# Substitutions in a nanobody against signal recognition particle 19 kDa protein

The target is the signal recognition particle 19 kDa protein of Candidatus Verstraetearchaeota.

Target sequence: MSRDRNYLVVWPAYFDSQRTRLEGRKVPKALSVEAPSVELIYEVCKELGLAPILELDKRLPRSHWEKSGRVLIKKVKKKTDLLMEIGKALHDKSLALKLKPGSKSK

Starting nanobody, numbered sequentially rather than by an antibody scheme: DVQLQESGGGSVQAGGSLTLSCTASGLISRILDMGWYRQAPGKERELIATILSTGFINYKDSVQGRFIITRDNTGDNTKSTVTLQMNRLKPEDTAVYYCNTSDYRTGEETWGQGTRVTVSS

Predicted structure:
């Protein structure tokens, strides 16, 4: 199956708060999470309607010894804008997941 | 080339439970995930729960802990069935619930016909 040229490749490193920009982070730390899983990124992209494709066994070019996986999304707008949207949604989702069921304001 | 058959739904009082079922047939080997979206009157369709072929499960925050998605591991390899157990239902859960799958190669989605759920107070 050939991939359409209108897809963007999205790597977990793009949103990893533990990485510098030089190390591959592509969004501000305020829109990042610690060691994000590729599955979570897929689900965020699906929620955003980006028609994501999950590729689990792909490796970053400069980190070929690590399988991080990647997500392919439709390029419906500028890459930087899409990455900011994904980062924000990923950060918000990560915060919500850290809330315990018994942690409430009732 | 995946066909979806939904079942379940109906009316229930707040605090009650319902179970939705979705069975996929056809090219089920192409399915990356299965799950549900819902659409309330006047609102956008929203993702509720999905299960990836890897077993990774995602829930919308407002249903986390109340809804349970499971995959049926039958010996019938021509079909793939998921269920959504919906507990402690609230009036805000009233919506049409749509089964959804994504193609692992293209990302294209297949949708069920929709199942109405009504939760009265």
């Amino acid at each position: 199956m050939s991939r359409d040229r209108n897809y963007l490749v999205v790597w977990p490193a793009y949103f990893d708060s533990q990485r510098t920009r030089l190390e591959g982070r592509k969004v501000p730390k305020a829109l990042s999470v610690e060691a994000p899983s590729v599955e979570l990124i897929y689900e965020v992209c699906k929620e955003l309607g980006l028609a994501p494709i999950l590729e689990l066994d792909k490796r970053l070019p400069r980190s070929h010894w690590e399988k991080s996986g990647r997500v392919l999304i439709k390029k419906v707008k500028k890459k930087t804008d899409l990455l900011m949207e994904i980062g924000k949604a990923l950060h918000d989702k990560s915060l919500a997941l850290k809330l315990k069921p018994g942690s409430k304001s009732k | 080339d995946v066909q979806l058959q939904e079942s379940g739904g109906g009316s229930v009082q707040a605090g009650g439970s319902l179970t939705l079922s979705c069975t996929a047939s056809g090219l089920i080997s192409r399915i990356l995930d299965m799950g549900w979206y819902r659409q309330a009157p006047g609102k956008e369709r929203e993702l509720i729960a999905t299960i990836l072929s890897t077993g990774f499960i995602n829930y919308k925050d407002s249903v986390q802990g109340r809804f349970i998605i499971t995959r049926d591991n039958t010996g019938d390899n021509t079909k793939s069935t998921v269920t959504l157990q919906m507990n402690r239902l609230k009036p805000e859960d009233t919506a049409v619930y749509y089964c959804n799958t994504s193609d692992y190669r293209t990302g294209e989605e297949t949708w069920g016909q929709g199942t109405r759920v009504t939760v009265s107070s």

All structures and outcomes here are computed predictions, not measurements, and real binding may differ.

## Candidate 1: L32A and D33S

Two substitutions, L32A and D33S, shorten neighbouring side chains in the binder's CDR1. L32 rests against target Y42 and L54. D33 packs against target Y42 and K46, hydrogen-bonds to the first, forms a salt bridge with the second, and lies near the like-charged target E43.

Predicted binding is improved, and this candidate becomes the parent sequence. A32 only grazes Y42, S33 still packs against it, and binder L52 gains contact with E43. Less repulsion from E43 or less crowding around K46 may outweigh the lost bonds, although the effects of the two substitutions cannot be separated here.

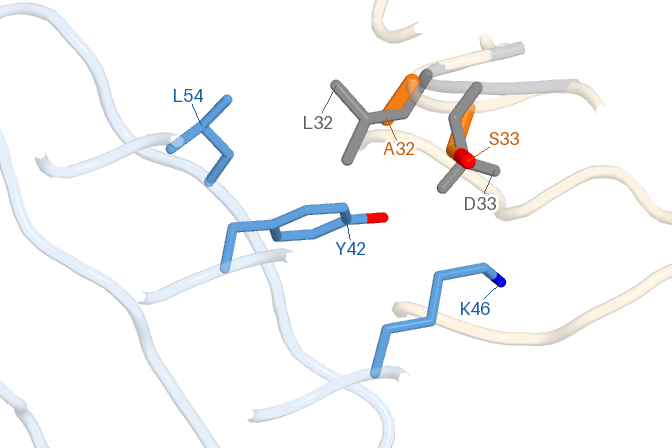
L32A and D33S beside target Y42, K46 and L54, with old side chains gray, new ones orange and target residues blue. Each close-up shows one of several predicted models, with close polar atoms joined by dashes; the text follows the consensus of the predictions, so the two can differ.

## Candidate 2: T50S and S102T

T50S removes a methyl group in CDR2, and S102T adds one in CDR3. Binder T50 hydrogen-bonds to target E43, and binder S102 to target K46.

Predicted binding is much weaker, and no reliable complex emerges. Both hydroxyls are retained, which suggests that side-chain shape matters at one or both positions.

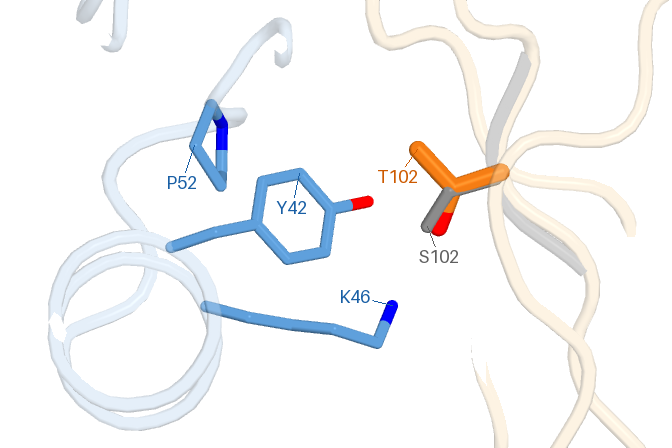
S102T overlaid on the parent's pose, with target Y42, K46 and P52.

## Candidate 3: E109Q

E109Q neutralizes a CDR3 glutamate that forms a salt bridge with target K46.

The substitution is predicted to be damaging. Q109 makes only marginal contact with the lysine. Since glutamine is close to glutamate in size, the missing negative charge is the likely cause.

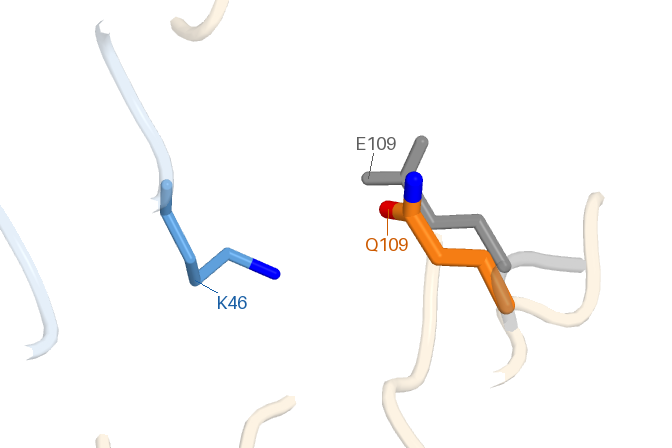
E109Q beside target K46.

## Candidate 4: G107I

G107I places a branched hydrophobic side chain in CDR3, where the glycine lightly brushes target A51, P52 and I53.

Predicted binding is greatly reduced. The nanobody can no longer be placed with confidence, perhaps because isoleucine is too bulky for this close approach or restricts the loop's backbone.

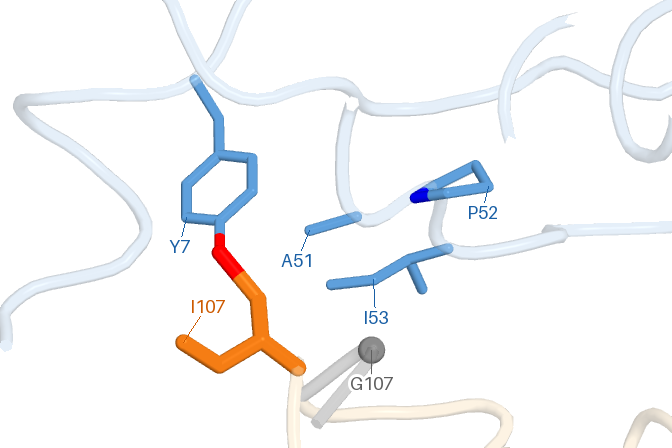
G107I with target Y7, A51, P52 and I53.

## Candidate 5: T50S and S53D

This candidate combines T50S and S53D in CDR2. Binder T50 hydrogen-bonds to target E43, whereas binder S53 has no consistent partner on the target.

The pair is predicted to be severely damaging, leaving the binding geometry uncertain. T50S is shared with candidate 2, so its lost methyl group may matter, but neither candidate isolates it. D53 also adds negative charge to a loop that faces acidic target residues.

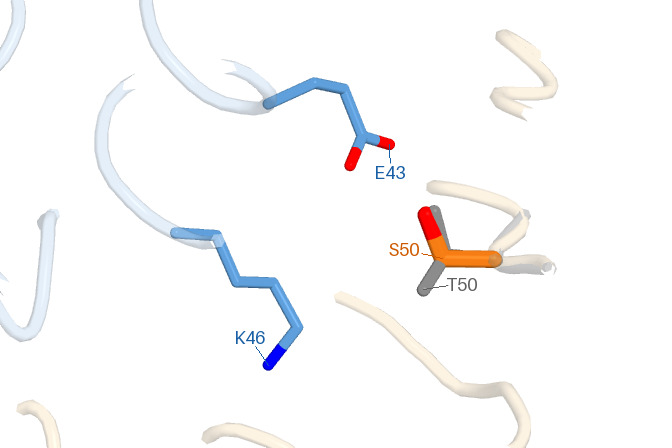
T50S superimposed on the parent's pose, near target E43 and K46.

## Candidate 6: G107A

G107A adds a methyl group to the CDR3 glycine that skims target A51, P52 and I53.

Predicted binding is essentially unchanged, and the parent sequence keeps its glycine. A107 packs against A51 without evident benefit. Together with G107I, this suggests room for a small side chain but not a large, branched one.

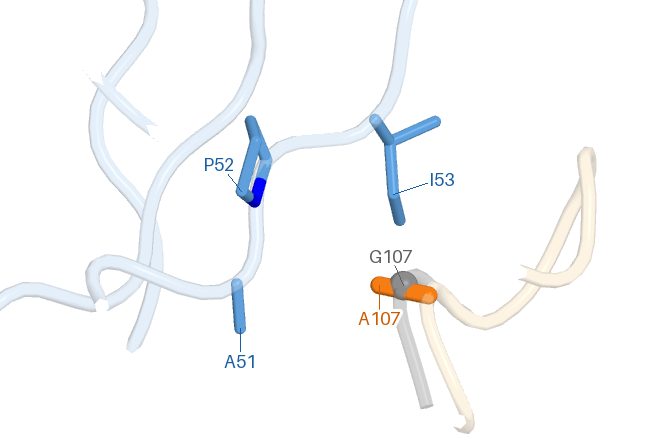
G107A next to target A51, P52 and I53.

## Candidate 7: F56R

In CDR2, F56R replaces an aromatic ring that lies across E39, L40 and E43 on a target helix.

Predicted binding is far weaker, with no dependable placement of the binder. Arginine could in principle pair with the glutamates, but the site appears to favor a flat, nonpolar face against L40 and the aliphatic parts of those acidic side chains.

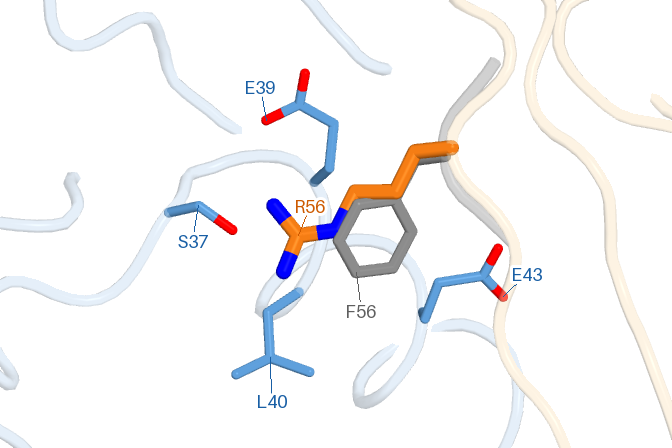
F56R overlaid on the parent's pose, with target S37, E39, L40 and E43.

## Candidate 8: L52Y and T106V

L52Y enlarges a CDR2 residue nestled among target E39, Y42 and E43. T106V removes the hydroxyl of a CDR3 residue in slight contact with target I53.

Together they sharply reduce predicted binding, and the complex is poorly defined. Tyrosine may overfill the space that leucine occupies, although a contribution from T106V cannot be excluded.

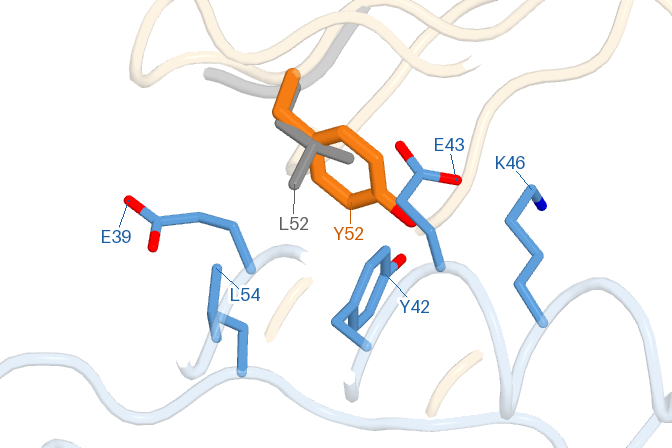
L52Y laid onto the parent's pose, among target E39, Y42, E43, K46 and L54.

## Candidate 9: T50F

T50F exchanges the CDR2 threonine that hydrogen-bonds to target E43 for phenylalanine.

This substitution is predicted to be highly damaging and yields no trustworthy bound arrangement. Phenylalanine cannot supply the side-chain hydrogen bond, and its ring probably crowds the target helix around E43 and K46.

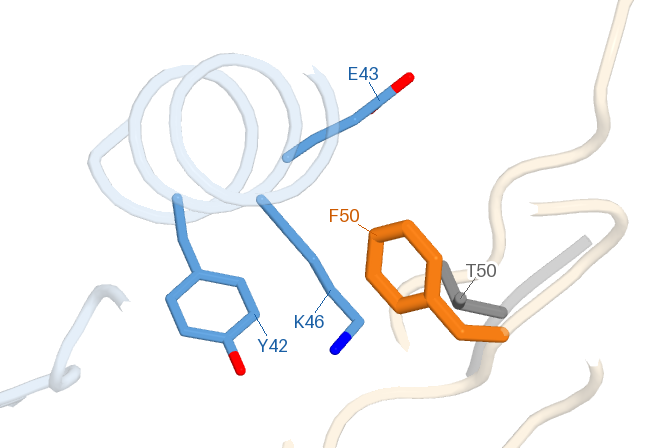
T50F with target Y42, E43 and K46.

## Candidate 10: F56T

F56T puts a small polar side chain in place of the CDR2 ring that covers target E39, L40 and E43.

Predicted binding is much weaker than for the parent sequence, and the binder's position is unresolved. Threonine is probably too short to cover the same surface, consistent with the need for a ring suggested by F56R.

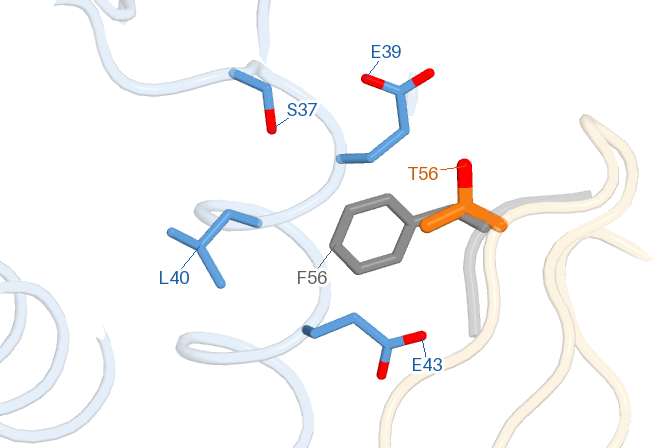
F56T superimposed on the parent's pose, beside target S37, E39, L40 and E43.

## Candidate 11: S33D and S102T

S33D restores the starting aspartate in CDR1, alongside S102T in CDR3. Binder S33 packs against target Y42, and binder S102 hydrogen-bonds to target K46.

Predicted binding is strongly reduced. D33 packs against both target residues and recovers its hydrogen bond to Y42 and salt bridge with K46, while T102 keeps the hydrogen bond to K46. Elsewhere, the backbone hydrogen bond between binder Y59 and target K93 is lost. Two larger side chains around K46 may shift the binder unfavorably, but their separate shares are unknown.

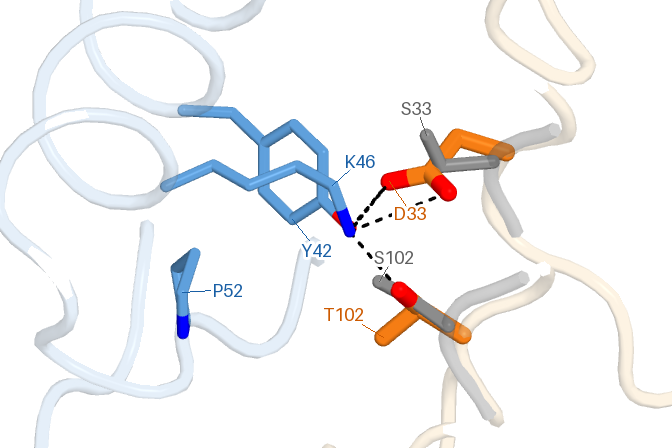
S33D and S102T with target Y42, K46 and P52.

## Candidate 12: S33T

S33T adds a methyl group to the CDR1 serine that sits against target Y42.

Predicted binding is weaker. T33 contacts target K46 as well as Y42, and binder T106 gains a backbone hydrogen bond to target Y7, so no lost contact explains the result. Both threonine and aspartate at position 33 press on K46, which hints that serine is favored because it leaves the lysine room.

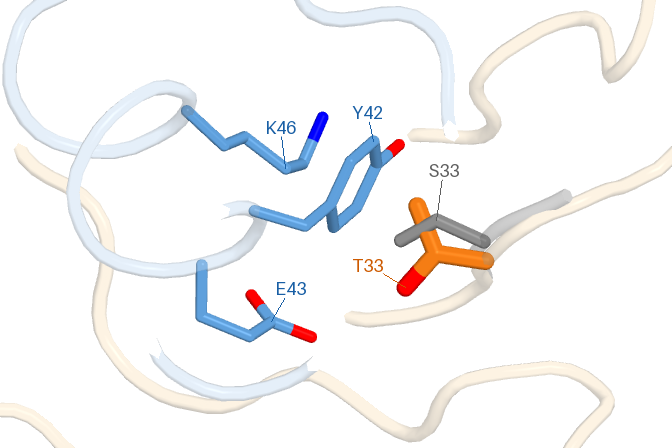
S33T near target Y42, E43 and K46.

## Candidate 13: S102T and G107A

S102T and G107A both lie in CDR3, where the serine hydrogen-bonds to target K46 and the glycine grazes target A51, P52 and I53.

The combination is predicted to be very damaging, and no convincing complex forms. Because G107A alone is tolerated, S102T is the likelier cause, possibly through crowding near K46. The two added methyl groups could also act jointly on the loop.

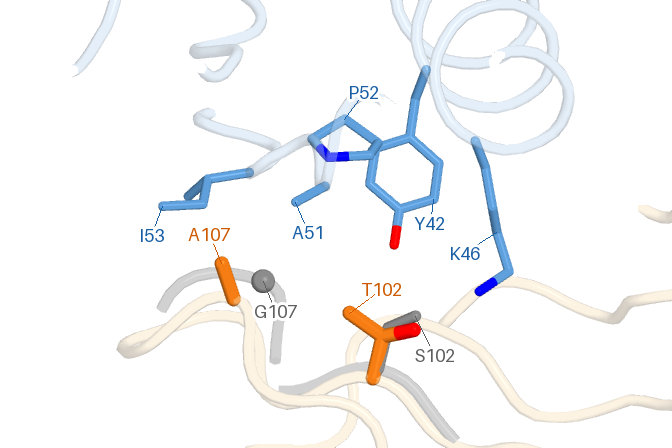
S102T and G107A overlaid on the parent's pose, with target Y42, K46, A51, P52 and I53.

## Candidate 14: A32F and T54Y

A32F in CDR1 and T54Y in CDR2 introduce two aromatic rings. Binder A32 makes faint contact with target Y42, and binder T54 leans on target L56.

Predicted binding is far weaker, with no reliable orientation for the nanobody. Either ring, or both, may be too large for this part of the interface.

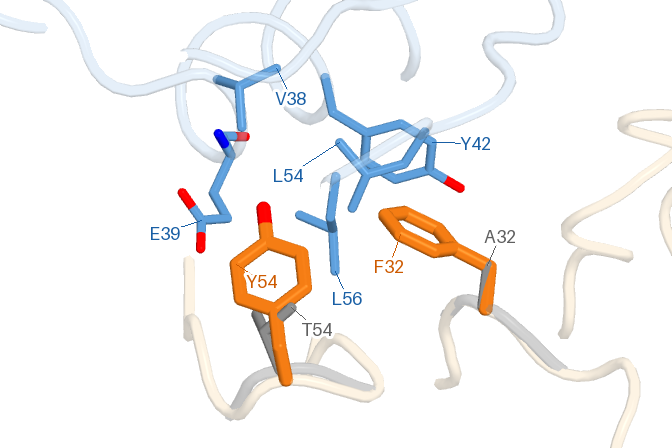
A32F and T54Y laid onto the parent's pose, with target V38, E39, Y42, L54 and L56.

## Candidate 15: F56L

F56L substitutes an aliphatic side chain for the CDR2 phenylalanine that contacts target E39, L40 and E43.

The candidate shows greatly reduced predicted binding and cannot be positioned confidently. Hydrophobicity alone therefore seems insufficient. Leucine, threonine and arginine all lack the broad aromatic face that probably fits this stretch of helix.

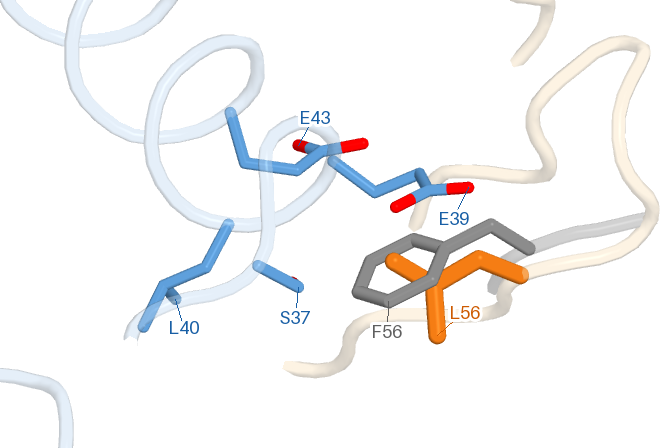
F56L beside target S37, E39, L40 and E43.

## Candidate 16: Y104R

Y104R introduces a positive charge in CDR3, replacing a tyrosine in glancing contact with target I53 and L54.

Predicted binding is stronger, and the substitution is carried forward. R104 only brushes I53, so its contacts do not explain the gain. An indirect effect on loop conformation or electrostatics is possible.

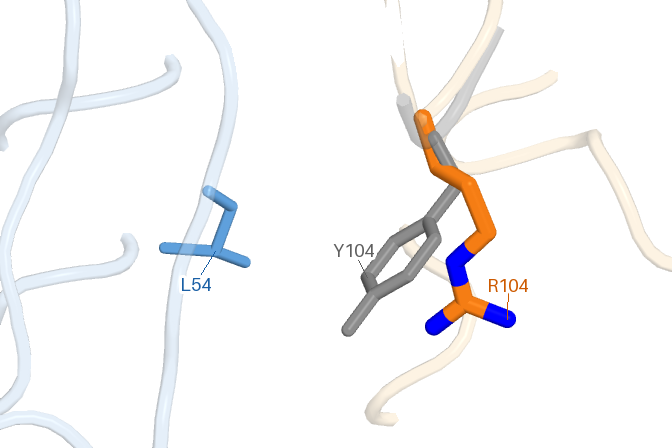
Y104R with target L54.

## Final design and what the predictions favor

The best design is candidate 16, which carries L32A, D33S and Y104R: DVQLQESGGGSVQAGGSLTLSCTASGLISRIASMGWYRQAPGKERELIATILSTGFINYKDSVQGRFIITRDNTGDNTKSTVTLQMNRLKPEDTAVYYCNTSDRRTGEETWGQGTRVTVSS

Its predicted binding is much stronger than that of the starting nanobody, and its interface is modelled with moderate confidence.

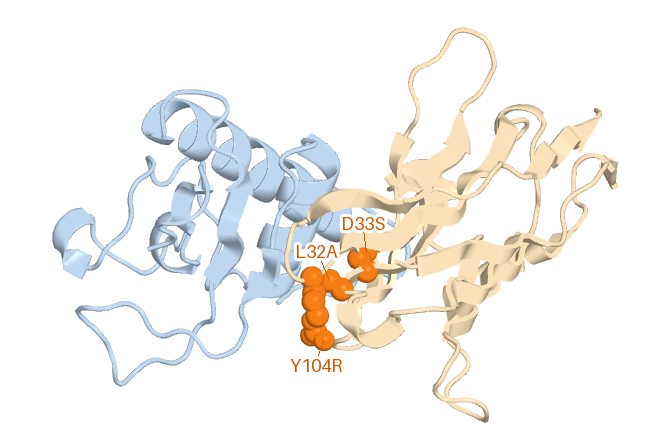
The final complex, with the target pale blue, the binder pale orange and the side chains that differ from the start as orange spheres.

The predictions favor a binder that closely fits the target helix spanning E39 to E47. Target K46 is central: it forms a salt bridge with binder E109, hydrogen-bonds to binder N100 and S102, and packs against binder Y37, L47 and T50. A negative charge is preferred at position 109, and probably a small, unbranched hydroxyl side chain at 102.

Along the same helix, the favored binder has an aromatic F56 over target E39, L40 and E43, a compact T50 that hydrogen-bonds to E43, and a small S33 against target Y42. Binder L52 adds aliphatic packing nearby. Further modelled bonds, at positions not varied on their own, link binder N58, Y59 and D61 to target K93, binder D61 to target K100, and binder T106 to target Y7.

The predictions disfavor replacing the F56 ring, neutralizing E109, enlarging S33, or placing bulky side chains at binder positions 50 and 107. Aromatic residues at 32, 52 and 54 also look unfavorable, although that evidence comes only from paired substitutions. Added contacts do not by themselves improve predicted binding, and the area around target K46 appears especially sensitive to crowding.